Researcher: The target is an acyl carrier protein from Flavobacteriaceae, or possibly one domain of it: MDTLKILDTIKDGLLDSIPNIAKEQIQLEAHLKNDLGIDSLSSMFFLTYLEDHIHGFEVNADTIEARHFNTLQTIYDYVLSELKVNTSVSVH

The starting binder is a nanobody, numbered sequentially along its chain: EVQLVESGGGQVETGGSLRLSCQASGSTSDFQAVAWFRQRPGKEREFVATIDGANGDTTYGSSVKGRFTISRDNAKSTVYLQMNSLKPEDTAVYYCYALKGFIRSWGQGTQVTVSS

Modelled complex:
Amino acid sequence: MDTLKILDTIKDGLLDSIPNIAKEQIQLEAHLKNDLGIDSLSSMFFLTYLEDHIHGFEVNADTIEARHFNTLQTIYDYVLSELKVNTSVSVH
Amino acid sequence: EVQLVESGGGQVETGGSLRLSCQASGSTSDFQAVAWFRQRPGKEREFVATIDGANGDTTYGSSVKGRFTISRDNAKSTVYLQMNSLKPEDTAVYYCYALKGFIRSWGQGTQVTVSS
């Protein structure tokens, strides 16, 4: 599980999903709504992108909160947390 | 979890019209977005249309713009896709998609077949 590749994939998802943003705007502290202009349509594309491109990740209704989508940092932390849970499948 | 049921698919001649319906079940809250996707034979799933859950703004794929119209009836928790001027290339399985609480849901799909 390459955490830097995951971060890059999340950034690519934002670029693909939100019109008229530049790569330079996508910093860890950037607010998706206030700084990048995400709306419900771009959120749909973004979440679809994440679940299609980050193997083993899907949003979990039992853990998800609105705050997880506040900034690039909080999304990244949530994705890593969910991947850690999803990779706990025992072979023993 | 939102369950989605598509209906309205079928066979129609070139130039004809169909109206697809997508009814959500088990939910009383607004969606963030509802969309239609389709998968043509031998192709990957592609975006068709979407409607914003809050303001009702619509967006269309370039191949359907001007021919298809997405709309909603919030009282029935239903979203529609009116498909006019149908072409053989519109033949596909059409899937409803909804985003609620950051959880995506897919319908089972409904077949649309456009004959020459």

What does the site look like?

Modeller: It is largely helical and hydrophobic. Binder residues A33, A35, T50, Y97 and L99 surround target M44. In CDR3, F102 and I103 cover a neighboring nonpolar patch, and R104 pairs with target E51 and D52. All structures here are modeled, and every statement about binding is a prediction from those models, with nothing measured.

Researcher: With the starting binder as the reference, what does I103L do?

Modeller: Predicted affinity falls. Isoleucine rests against target loop residues V59 and A61, whereas the leucine variant has no reliable pose. The two are the same size, so branching may matter.

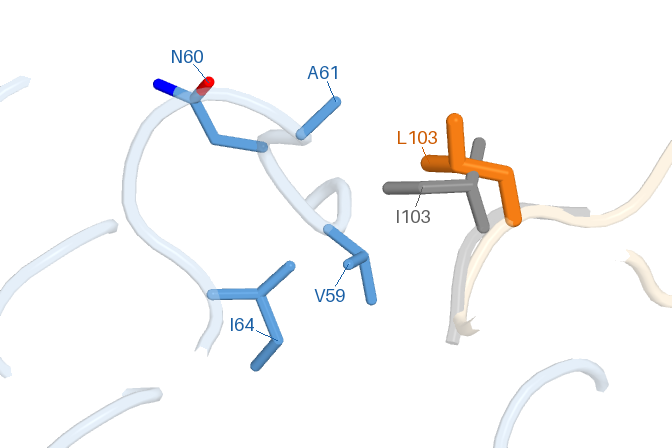
I103L near target V59, N60, A61 and I64, with the old side chain gray, the new one orange and the target blue. Each close-up shows one of several predicted models, with close polar atoms joined by dashes; the text follows the consensus of the predictions, so the two can differ.

Researcher: And Y97S, also in CDR3?

Modeller: It is computed to be unfavorable. Tyrosine lies against target M44 and hydrogen-bonds to its backbone and to T48. Serine is probably too short to do the same, and the complex is not placed with confidence.

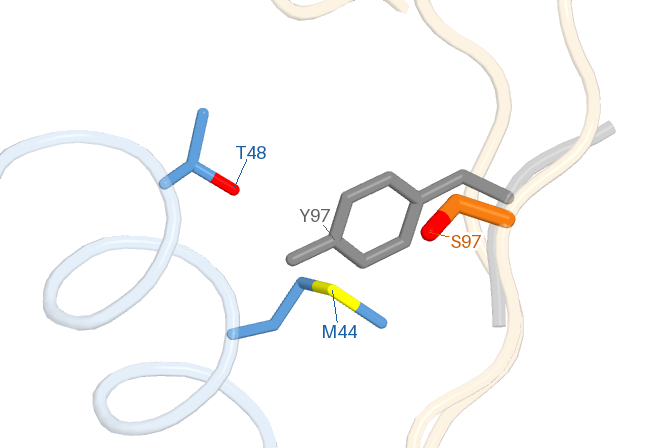
Y97S beside target M44 and T48.

Researcher: What about F102W?

Modeller: Predicted affinity rises sharply, and this becomes the reference. Tryptophan keeps phenylalanine's contacts with target L47, I64 and F69, gives up A66, and adds S43 and F46. The larger ring seems to fill this hydrophobic pocket better, outweighing losses elsewhere, including binder Y97's backbone hydrogen bond.

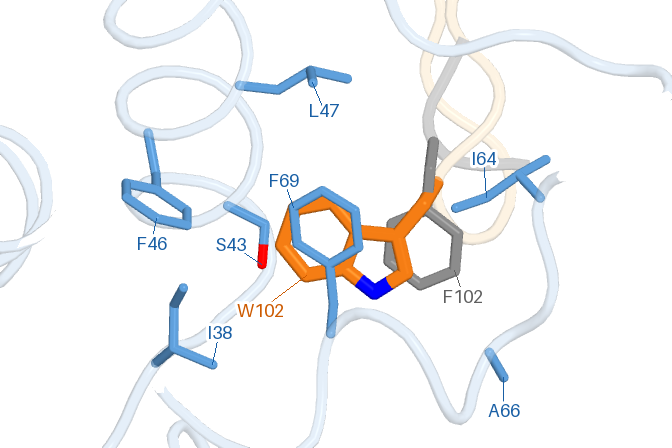
F102W among target I38, S43, F46, L47, I64, A66 and F69.

Researcher: How does D52K, in the binder's CDR2, fare?

Modeller: It is less likely to bind, by the model. Aspartate and lysine both merely graze target S40, so the contacts don't explain why.

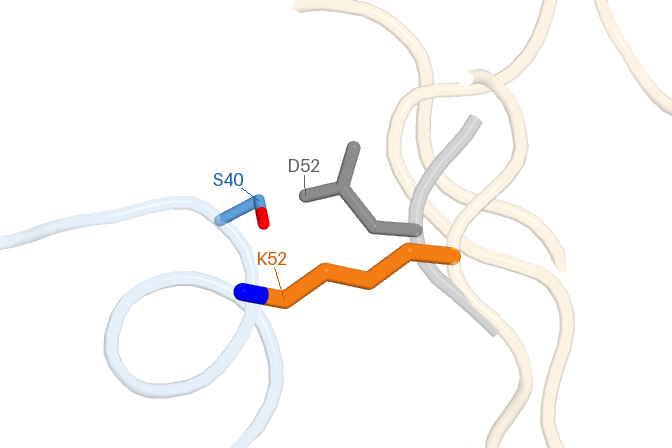
D52K next to target S40.

Researcher: Suppose we take Y97L.

Modeller: Predicted affinity decreases steeply. Leucine still meets target M44, and binder R104 gains a hydrogen bond to target T48. However, binder T50 and L99 lose target M44 and S43, respectively. The aromatic ring may help seat its neighbors.

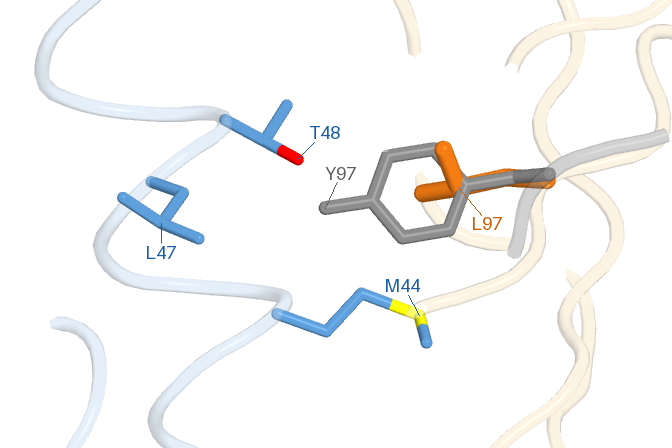
Y97L with target M44, L47 and T48.

Researcher: What happens with W102L?

Modeller: That is computed to be strongly unfavorable, and no dependable pose emerges. Leucine is hydrophobic too, but presumably cannot span the pocket from target S43 to F69.

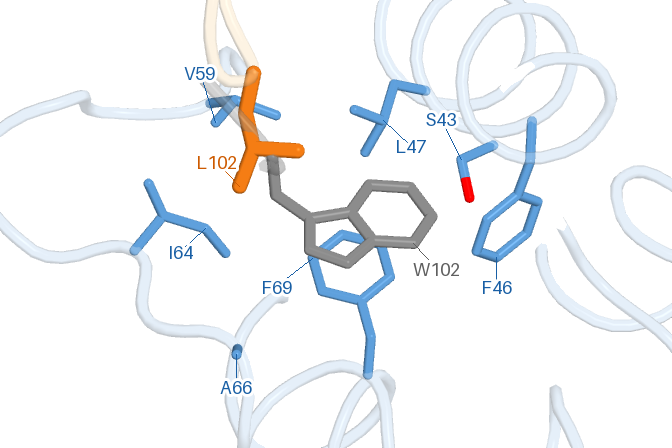
W102L among target S43, F46, L47, V59, I64, A66 and F69.

Researcher: And Y97R?

Modeller: Predicted affinity falls a long way, and the binding pose becomes uncertain. A flexible, charged chain is probably a poor replacement for a flat ring against target M44.

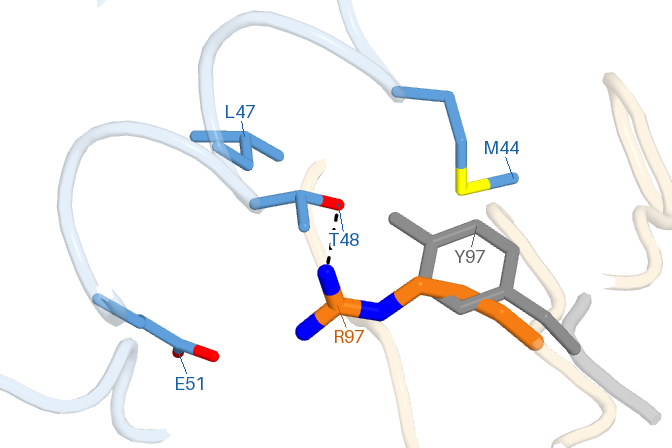
Y97R near target M44, L47, T48 and E51.

Researcher: What does L99G do in that loop?

Modeller: The variant is far less likely to bind, by the model, and has no settled pose. Leucine covers target S43 and M44. Glycine removes that side chain and may also loosen CDR3.

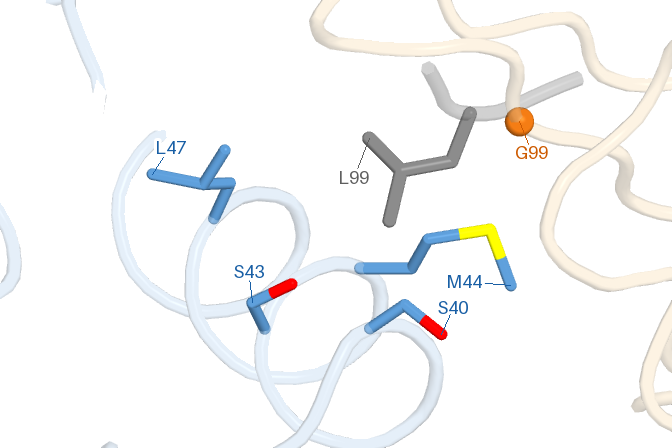
L99G by target S40, S43, M44 and L47.

Researcher: How about A35I, in CDR1?

Modeller: There is a large decrease in predicted affinity. Alanine already touches target M44, so isoleucine may crowd it, though without a trustworthy pose that remains an inference.

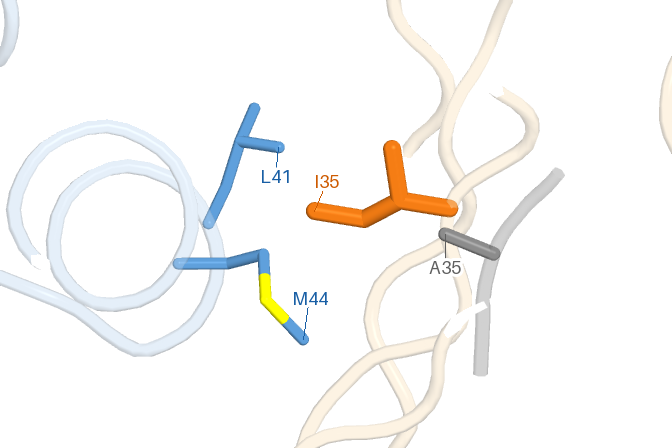
A35I beside target L41 and M44.

Researcher: What if Y97L and R104Y come together?

Modeller: The pair is computed to be highly unfavorable. Binder L97 still touches target M44. Y104 trades arginine's salt bridges to target E51 and E58 for hydrogen bonds to E51 and the backbone of L47 and T48, plus wider packing. These contacts don't rescue Y97L, and the effect of R104Y alone is unknown.

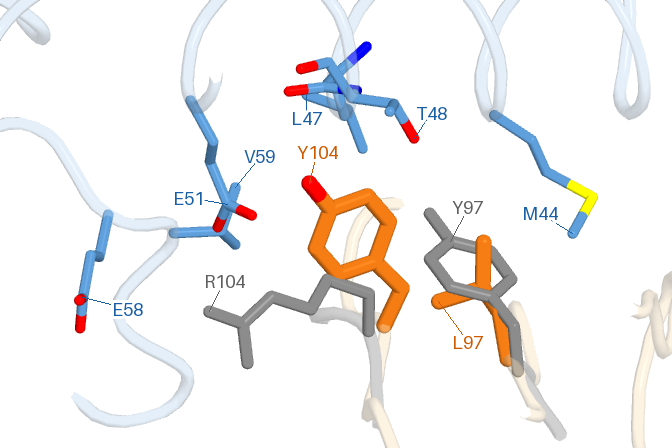
R104Y and Y97L with target M44, L47, T48, E51, E58 and V59.

Researcher: And Q32D with I103M?

Modeller: Predicted affinity increases, so both carry forward into the reference. In CDR1, position 32 only brushes target S40 either way. Methionine keeps isoleucine's contact with target I64 but loses A61, while binder W102 gains target I38. The tryptophan may sit better, but neither substitution can be credited separately.

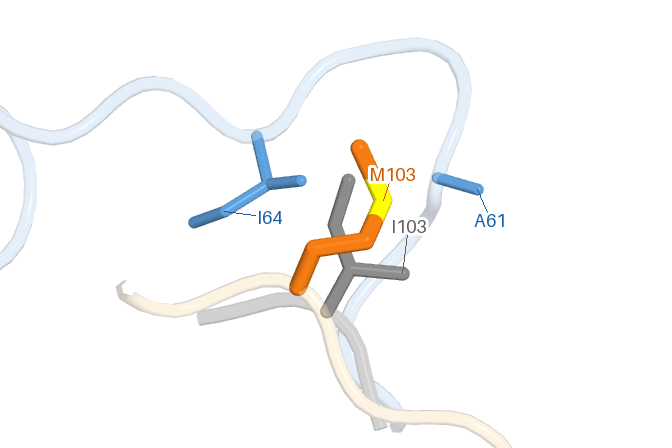
I103M near target A61 and I64.

Researcher: What does R104L do?

Modeller: Predicted affinity decreases. Leucine touches target M44 and L47 but cannot form arginine's salt bridges. Binder F47, T50 and Y97 all lose target M44, so leucine may be disturbing the packing there, despite new contacts elsewhere.

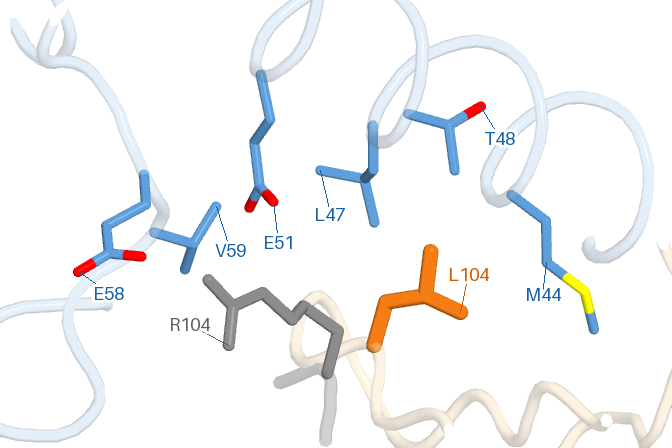
R104L with target M44, L47, T48, E51, E58 and V59.

Researcher: How about D30G together with D52Q?

Modeller: Predicted affinity is essentially unchanged, and the reference stays. Binder position 30 has no lasting contact before or after. Glutamine turns a glancing touch with target S40 into a hydrogen bond, which may do little more than replace one to water.

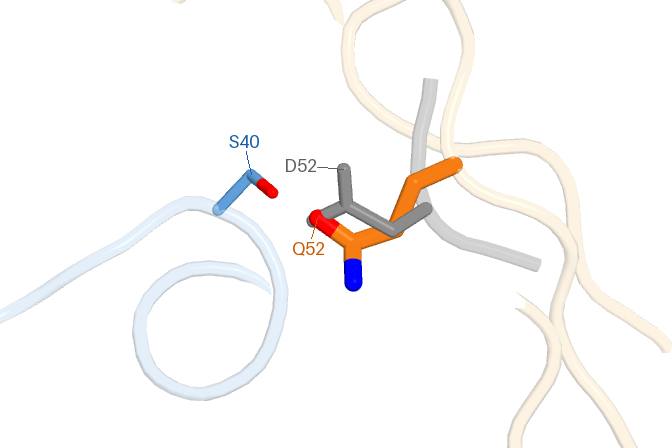
D52Q next to target S40.

Researcher: And T50I with W102L?

Modeller: That combination is much less likely to bind, by the model, and its pose is unresolved. It replaces a CDR2 threonine touching target M44 and removes the pocket-filling ring. W102L alone is computed to be very unfavorable, so we cannot judge T50I.

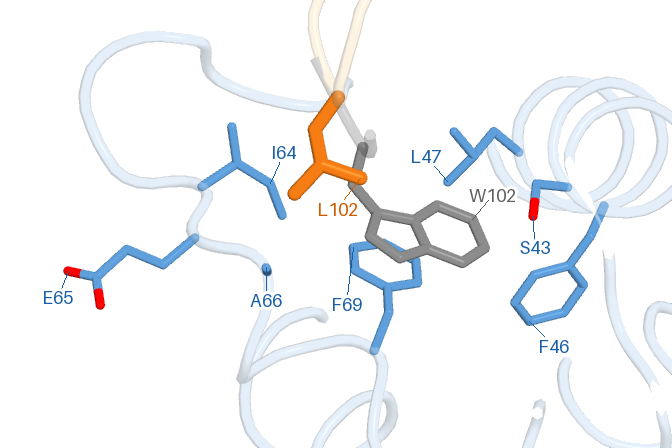
W102L among target S43, F46, L47, I64, E65, A66 and F69.

Researcher: What comes of A33L, in CDR1?

Modeller: It is computed to be favorable and joins the reference. By this stage alanine has no stable contact, while leucine reaches target S40 and M44. Closing that gap seems to compensate for binder A35 and T50 leaving M44, and for binder R45 losing its salt bridge to target D52.

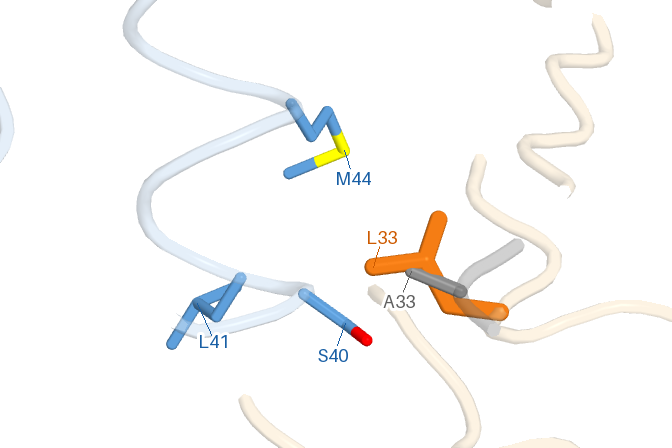
A33L beside target S40, L41 and M44.

Researcher: And Y97I?

Modeller: Predicted affinity falls sharply. Isoleucine still contacts target M44, but amid other shifts binder F47 loses M44 and W102 loses target L32 and I38. Again, tyrosine's shape seems to support the wider interface.

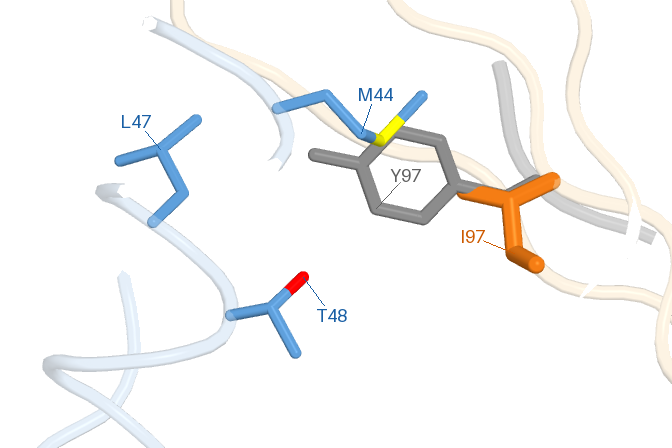
Y97I with target M44, L47 and T48.

Researcher: What about K100E, in CDR3?

Modeller: Predicted affinity holds about level, so the reference keeps lysine. Neither side chain consistently touches the target, which probably explains why reversing the charge matters little.

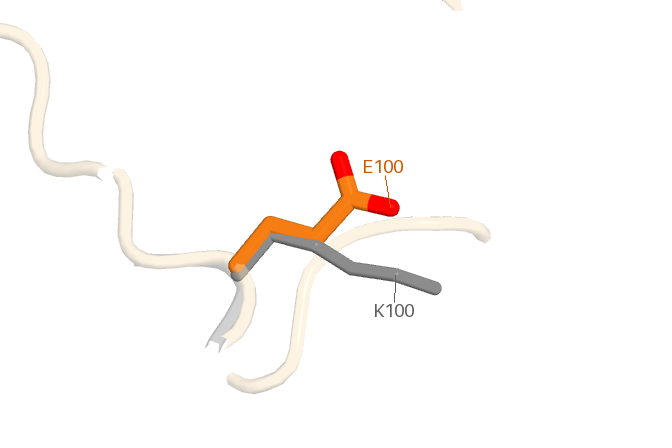
K100E, with no target residue close enough to draw.

Researcher: And R104P?

Modeller: The variant is about as likely to bind, by the model, and is not carried forward. Proline exchanges arginine's contact with target L47 and salt bridge to E51 for a contact with V59, while binder W102 loses target I38 and F46. The salt bridge therefore looks dispensable, and lost charge alone is unlikely to explain R104L.

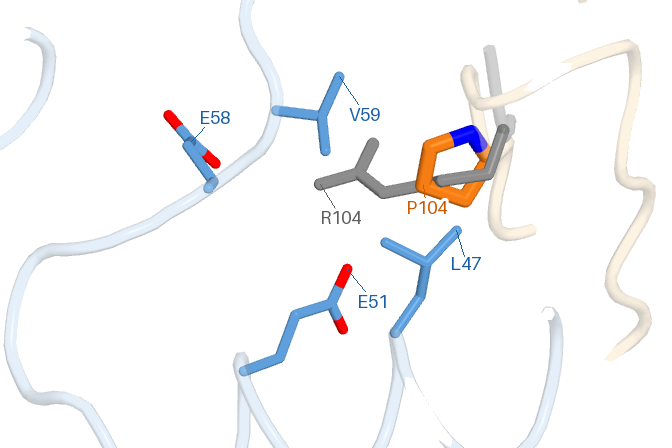
R104P near target L47, E51, E58 and V59.

Researcher: Which design is best overall?

Modeller: The one carrying Q32D, A33L, F102W and I103M. Its interface is modeled confidently, and its predicted affinity is far above the starting binder's: EVQLVESGGGQVETGGSLRLSCQASGSTSDFDLVAWFRQRPGKEREFVATIDGANGDTTYGSSVKGRFTISRDNAKSTVYLQMNSLKPEDTAVYYCYALKGWMRSWGQGTQVTVSS

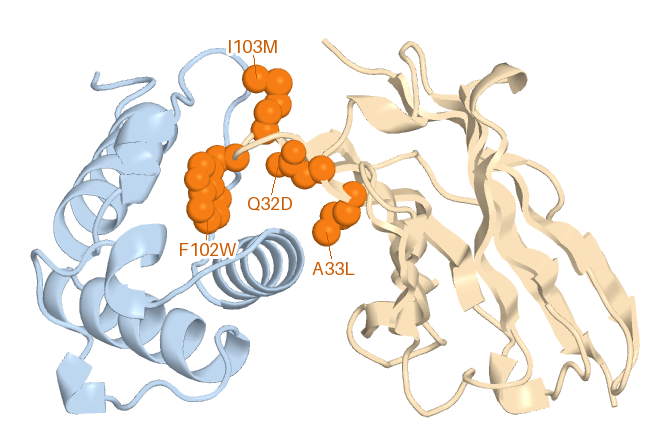
The final complex, with the target pale blue, the binder pale orange and side chains that differ from the start as orange spheres.

Researcher: What does this target want from a binder?

Modeller: The predictions favor well-fitted hydrophobic packing in two places. One is the pocket lined by target L32, I38, S43, F46, L47, I64 and F69, which suits a large aromatic, tryptophan, at binder position 102. The other is target M44, enclosed by binder L33, F37, F47, Y97 and L99. There they favor tyrosine at 97, leucine at 33 and 99, and a small residue at nearby 35.

At the binder's edges, M103 is favored in combination with D32, position 104 accepts arginine or proline, and 100 tolerates either charge. The predictions argue against shrinking 99 or 102, replacing Y97 with small, aliphatic or charged residues, enlarging 35, and placing lysine at 52 or leucine at 103 or 104. Added hydrogen bonds are no assurance of higher predicted affinity.